Researcher: The target is a DUF2147 domain-containing protein from an unclassified Sphingomonas, possibly just one domain of it: MRFLVLAASLVTAPALGQEAPAQPCARFAAFAPTKAPDLQGLWDFVMDAGPQLSRGYMAIGPIDGGWAGSLTPYSNNSLAIRSVTVDGTAVKLVVASREADVTFTGQLVEGGTMMCGTVAYHGGRIFPMIARHRPHLVYRPAG

The starting binder is an antibody Fv, numbered sequentially along each chain: VH: QVQLQESGPGLVAPSQSLSITCTVSGFSLTEEDVNWVRQPPGKGLEWLGMIAFLGDTSYNSALKSRLSISKDNSKSQVFLKMNSLHTDDTARYYCARTEVGALVYWGQGTTVTVSS VL: DIVLTQSPASLSASVGETVTITCRASGNLYDNVAWYQQKQGKSPQLLVYYADYLADGVPSRFSGSGSGTQYSLKINSLQPDDFGSYYCQHRYDDFVTFGGGTKLEIK

What is the site like?

Modeller: It spans strands and loops. The target offers hydrophobic side chains such as Val46, Met114, Ile130 and Leu137, the aromatic Tyr57 and Tyr74, basic Arg55, Arg132 and Arg134, and acidic Asp44 and Glu110. Every structure here is computed, and each effect on binding is a prediction from how the modelled interface scores, not a measurement.

Researcher: What does heavy-chain Glu99Tyr, in CDR-H3, do?

Modeller: It gives a large predicted loss. Glu99 lies against the target's Arg134 and Leu137 and hydrogen-bonds to His136. With tyrosine, the complex cannot be placed reliably, so there are no new contacts to read. A bulky, neutral ring may fit poorly where an acid sits beside arginine.

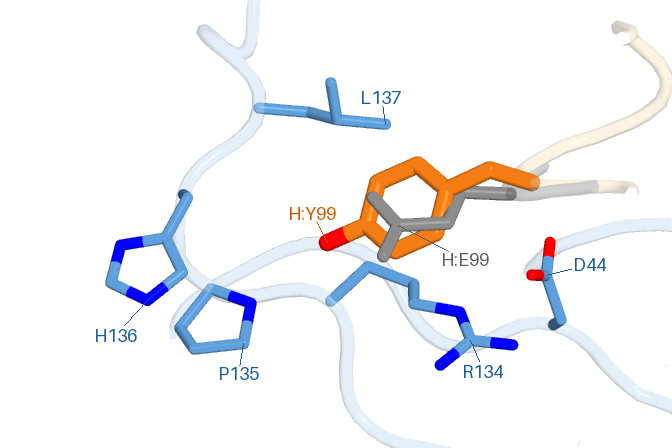
Heavy-chain Glu99Tyr near target Asp44, Arg134, His136 and Leu137, with the old side chain gray, the new one orange and target residues blue. Dashes in these pictures mark polar contacts in a single prediction; a bond that most other predictions lack is treated as absent in the text.

Researcher: And heavy-chain Gly55Val, in CDR-H2?

Modeller: This mutant is inferior to the starting design by the score. Neither residue keeps a steady contact with the target, but the partners of target Arg132 change: heavy-chain Asp33 and Phe53 let go, while Glu31 and Glu32 form salt bridges to it. The effect looks indirect, perhaps from branched valine straining the loop.

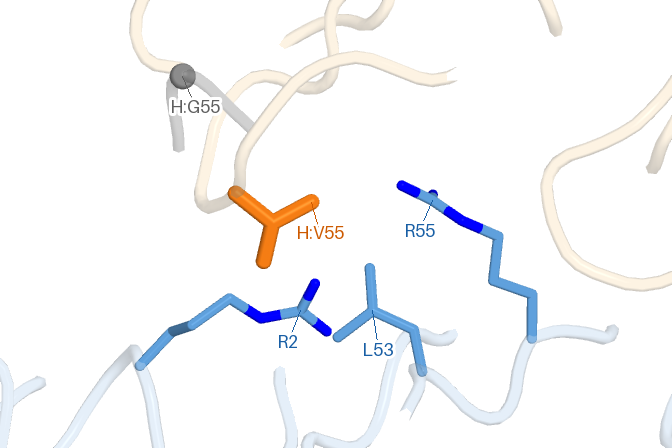
Heavy-chain Gly55Val with target Arg2, Leu53 and Arg55, the old binder overlaid on the new pose.

Researcher: How does heavy-chain Gly101Pro fare in CDR-H3?

Modeller: It is expected to hurt badly. The glycine backbone hydrogen-bonds to target Tyr74, whereas proline only rests against that residue. Heavy-chain Glu99 also leaves target Leu137, and a new hydrogen bond from light-chain Tyr50 to target Tyr57 does not compensate. Proline has no backbone NH and restricts the loop's shape, and either could matter.

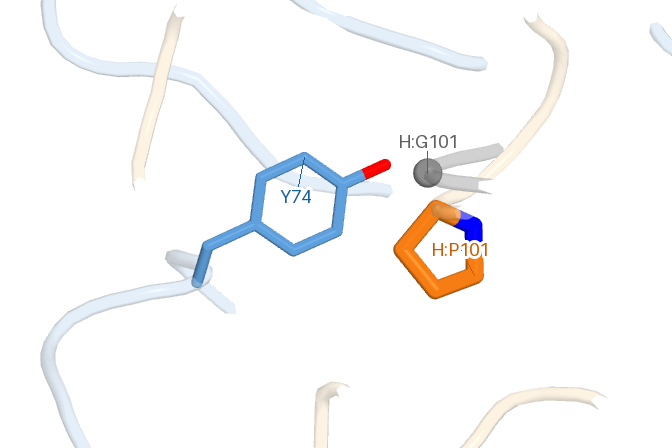
Heavy-chain Gly101Pro beside target Tyr74.

Researcher: What about light-chain Asp93Leu, in CDR-L3?

Modeller: That is a predicted loss. Asp93 only grazes target Arg55, Tyr74 and Ser75. Leucine sits against a different, largely hydrophobic patch that includes Val46, Met47, Pro128 and Ile130, because the antibody adopts another pose. Those contacts belong to a less favored arrangement and do not simply add to the original interface.

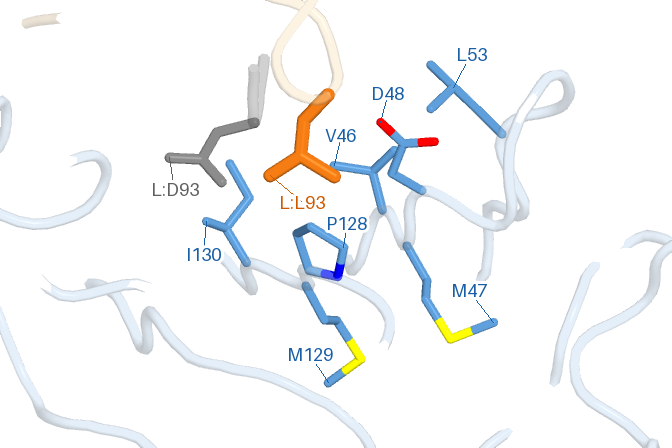
Light-chain Asp93Leu with target Val46, Met47, Pro128 and Ile130, the old binder overlaid on the new pose.

Researcher: And light-chain Asn32Phe, in CDR-L1?

Modeller: By the score it is far inferior. Asn32 nestles against target Tyr74 and hydrogen-bonds to its backbone. The mutant has no trustworthy pose. Phenylalanine cannot make that bond and may be too large for the space. The starting design remains the running best.

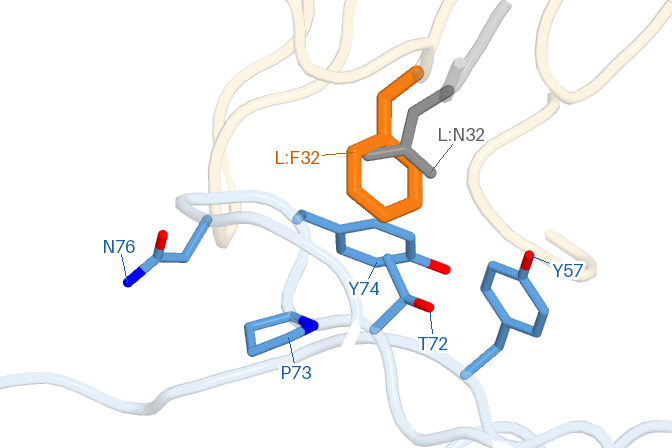
Light-chain Asn32Phe near target Tyr57, Pro73, Tyr74 and Asn76.

Researcher: What happens with light-chain Arg91Gln, in CDR-L3?

Modeller: It brings a predicted gain and becomes the running best. Arg91 touches target Tyr74 but puts a positive charge near target Arg55. Neutral glutamine keeps the Tyr74 contact, so relief of repulsion is the likely benefit. Light-chain Tyr50 now meets Tyr74 too. Light-chain Asn32 loses its hydrogen bond, which suggests that bond is dispensable.

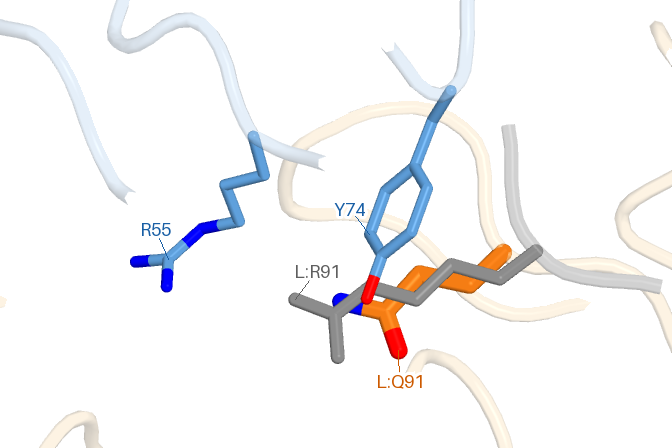
Light-chain Arg91Gln beside target Arg55 and Tyr74.

Researcher: With Gln91 in place, what does heavy-chain Ala52Ser do in CDR-H2?

Modeller: The prediction is essentially unchanged, so it is not kept. Both residues just brush target Arg55, and the added hydroxyl finds no steady partner. Nearby contacts shuffle, with heavy-chain Glu32 replacing Asp33 in a salt bridge to target Arg132.

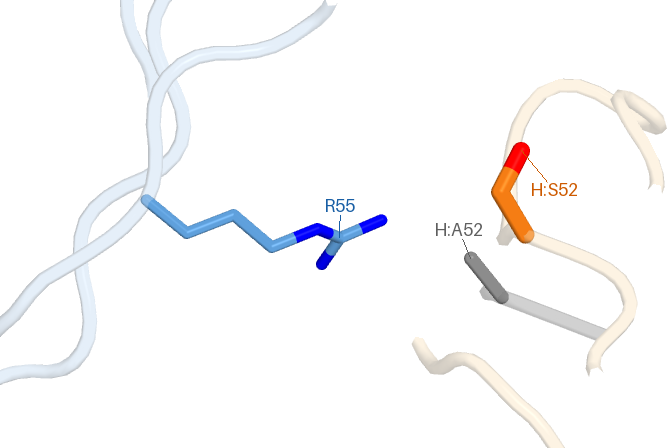
Heavy-chain Ala52Ser near target Arg55.

Researcher: And heavy-chain Gly55Asp?

Modeller: It is level with the running best by the score and is not carried forward. Aspartate, like glycine, has no lasting target contact. Heavy-chain Glu99 gains a salt bridge to target Arg134, while heavy-chain Asp56 loses its bridge to target Arg55. Glycine is therefore not essential here. Aspartate may accept a turn geometry that valine resists.

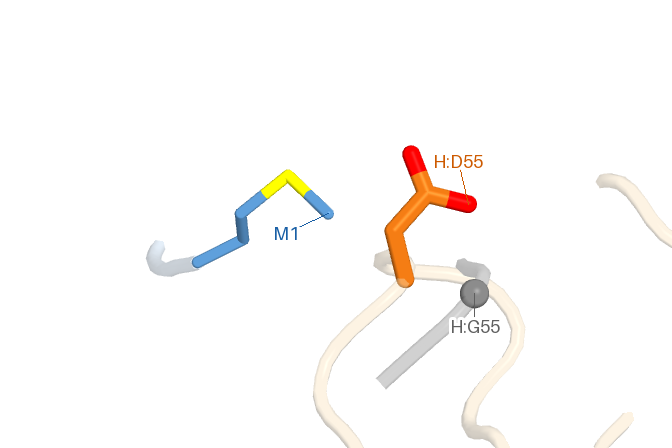
Heavy-chain Gly55Asp with target Met1.

Researcher: Next door, how does heavy-chain Asp56Phe do?

Modeller: It is expected to hurt. The salt bridge to target Arg55 gives way to a hydrophobic contact with Leu53. Heavy-chain Phe53 also comes off target Arg132, though Glu99 gains its bridge to Arg134. An acid probably suits this basic neighborhood better than a ring, but the previous mutant loses the same Arg55 bridge without penalty, so the bridge alone is an incomplete explanation.

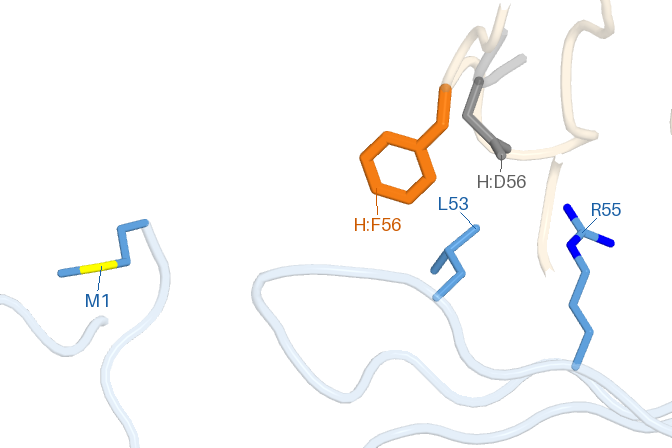
Heavy-chain Asp56Phe near target Met1, Leu53 and Arg55.

Researcher: What about heavy-chain Ala52Asn?

Modeller: There is no clear predicted change, and alanine stays. Asparagine only skims target Leu53 and Arg55. Heavy-chain Asp33 and Asp56 lose their salt bridges, while Glu99 gains one and the light chain adds hydrogen bonds to target Pro73 and Arg55. These exchanges seem to balance.

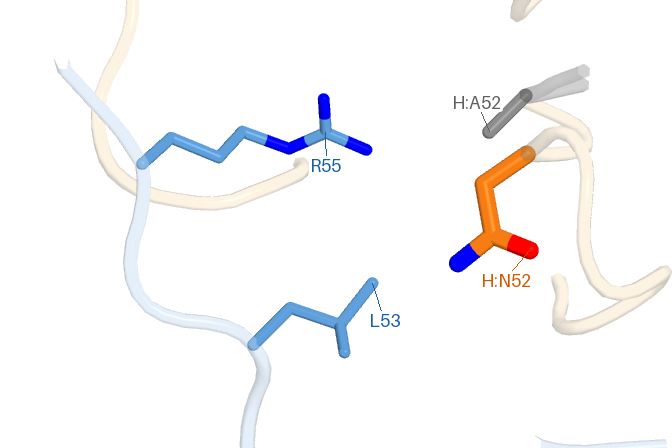
Heavy-chain Ala52Asn near target Leu53 and Arg55.

Researcher: And heavy-chain Glu99Asp?

Modeller: The result is a predicted loss. Aspartate keeps the hydrogen bond to target His136 and even forms a salt bridge with Arg134. However, it no longer reaches Leu137, and its charge lies close to target Asp44. Light-chain Tyr50 also leaves target Tyr74. Taken with the tyrosine mutant, this suggests that glutamate's length and shape matter along with its charge.

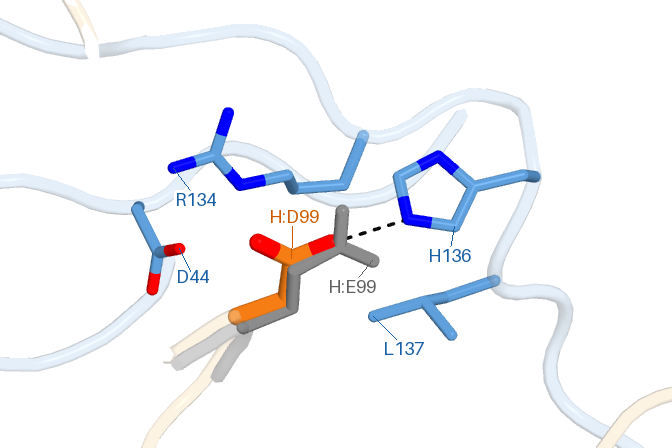
Heavy-chain Glu99Asp among target Asp44, Arg134, His136 and Leu137.

Researcher: What does heavy-chain Glu31Lys do in CDR-H1?

Modeller: This mutant is superior by the score, and Lys31 joins Gln91 in the running best. Glu31 sits near target Glu110, acid against acid. Lysine lies along Glu110 and forms a salt bridge with it, while keeping the contact with Met114 and the backbone hydrogen bond to Arg132. Turning repulsion into attraction probably explains the predicted gain.

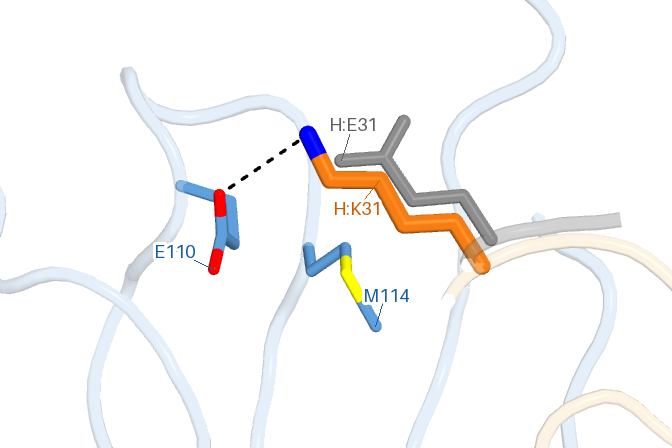
Heavy-chain Glu31Lys beside target Glu110 and Met114.

Researcher: How does heavy-chain Ala52Ser fare on that background?

Modeller: It is expected neither to help nor to hurt, and is left out. Serine makes only glancing contact with target Leu53 and Arg55. Heavy-chain Lys31 picks up target Phe28, and target Arg132 gains a bridge from heavy-chain Glu32 but loses contact with Phe53.

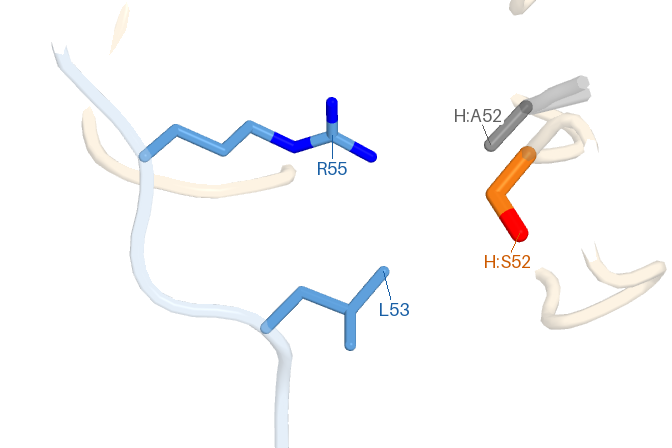
Heavy-chain Ala52Ser near target Leu53 and Arg55.

Researcher: And light-chain Tyr49Arg, in the framework?

Modeller: It is expected to help, and is added to the running best. Tyr49 rests on target Leu137 and hydrogen-bonds to the backbone of Val138. Arginine keeps only the Leu137 contact, plausibly through its long aliphatic stem. Target Arg140 trades its contacts with light-chain Leu54, Ala55 and Val58 for one with Tyr53, and heavy-chain Val100 settles against target Asp44. Arg49 forms no salt bridge, and the contacts do not clearly explain the outcome.

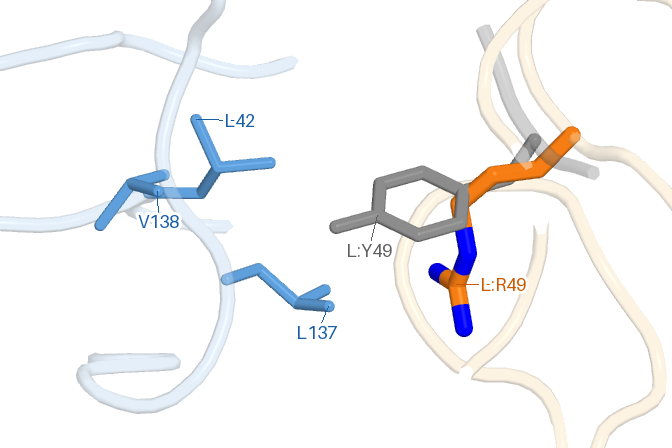
Light-chain Tyr49Arg near target Leu42, Leu137 and Val138.

Researcher: What about light-chain Asp94Trp, in CDR-L3?

Modeller: It comes out inferior by the score. Asp94 forms a salt bridge with target Arg55, whereas tryptophan hardly reaches Arg55 or Leu53. Heavy-chain Asp56 loses its bridge to Arg55 as well, and heavy-chain Leu54 leaves target Phe3. The ring seems to give up charge pairing without finding a surface to cover.

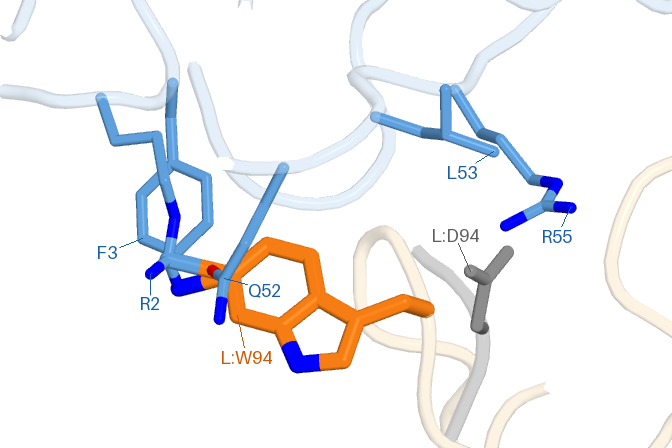
Light-chain Asp94Trp near target Phe3, Gln52, Leu53 and Arg55.

Researcher: And heavy-chain Ala52Ile?

Modeller: It makes no appreciable predicted difference, so alanine remains. Even isoleucine just grazes target Leu53 and Arg55. Heavy-chain Asp56 shifts from Arg55 to Leu53, and heavy-chain Val100 loses its hydrogen bond to target Asp44. With serine and asparagine also neutral, position 52 appears tolerant.

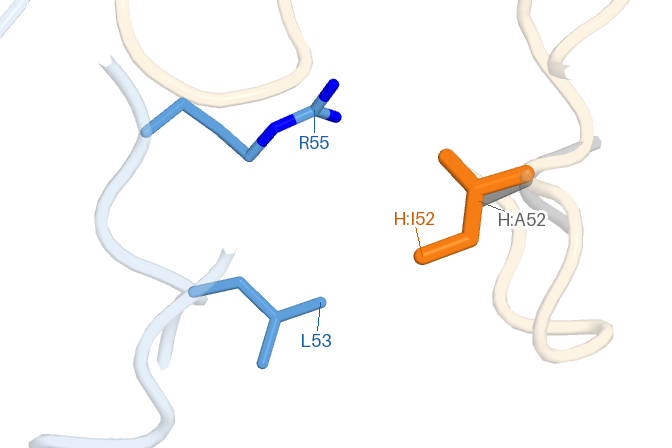
Heavy-chain Ala52Ile near target Leu53 and Arg55.

Researcher: Which design is best overall?

Modeller: The one with heavy-chain Glu31Lys and light-chain Tyr49Arg and Arg91Gln. It is far superior to the start by the score, with a confidently predicted interface: VH: QVQLQESGPGLVAPSQSLSITCTVSGFSLTKEDVNWVRQPPGKGLEWLGMIAFLGDTSYNSALKSRLSISKDNSKSQVFLKMNSLHTDDTARYYCARTEVGALVYWGQGTTVTVSS VL: DIVLTQSPASLSASVGETVTITCRASGNLYDNVAWYQQKQGKSPQLLVRYADYLADGVPSRFSGSGSGTQYSLKINSLQPDDFGSYYCQHQYDDFVTFGGGTKLEIK

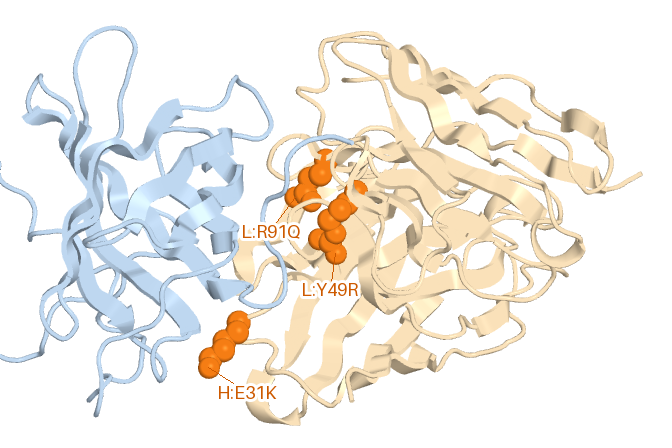
The final complex, with the target pale blue, the binder pale orange and the side chains that differ from the start as orange spheres.

Researcher: What does this target want from a binder?

Modeller: The predictions favor charges matched to their immediate neighbors: lysine at heavy-chain 31 facing target Glu110, and neutral glutamine at light-chain 91 near target Arg55. They favor aspartate over an aromatic at heavy-chain 56 and light-chain 94, both facing Arg55. Heavy-chain Glu32 and Asp33 also pair with target arginines, though neither is varied here.

In CDR-H3, they favor glutamate at 99, reaching target Arg134, His136 and Leu137, and glycine at 101 beside target Tyr74. A compact asparagine suits light-chain 32, and arginine is preferred to tyrosine at light-chain 49. Much of the modelled packing comes from positions left untested: heavy-chain Phe53 and Leu54 around target Ile130, heavy-chain Val100 on Leu42 and Tyr57, and light-chain Tyr30 and Tyr50 along the loop carrying Tyr74.

The predictions argue against like charges at heavy-chain 31 and light-chain 91, tyrosine or aspartate at heavy-chain 99, proline at 101 and valine at 55. They also disfavor every tested swap of a small polar residue for a large hydrophobic one, at heavy-chain 56 and light-chain 32, 93 and 94.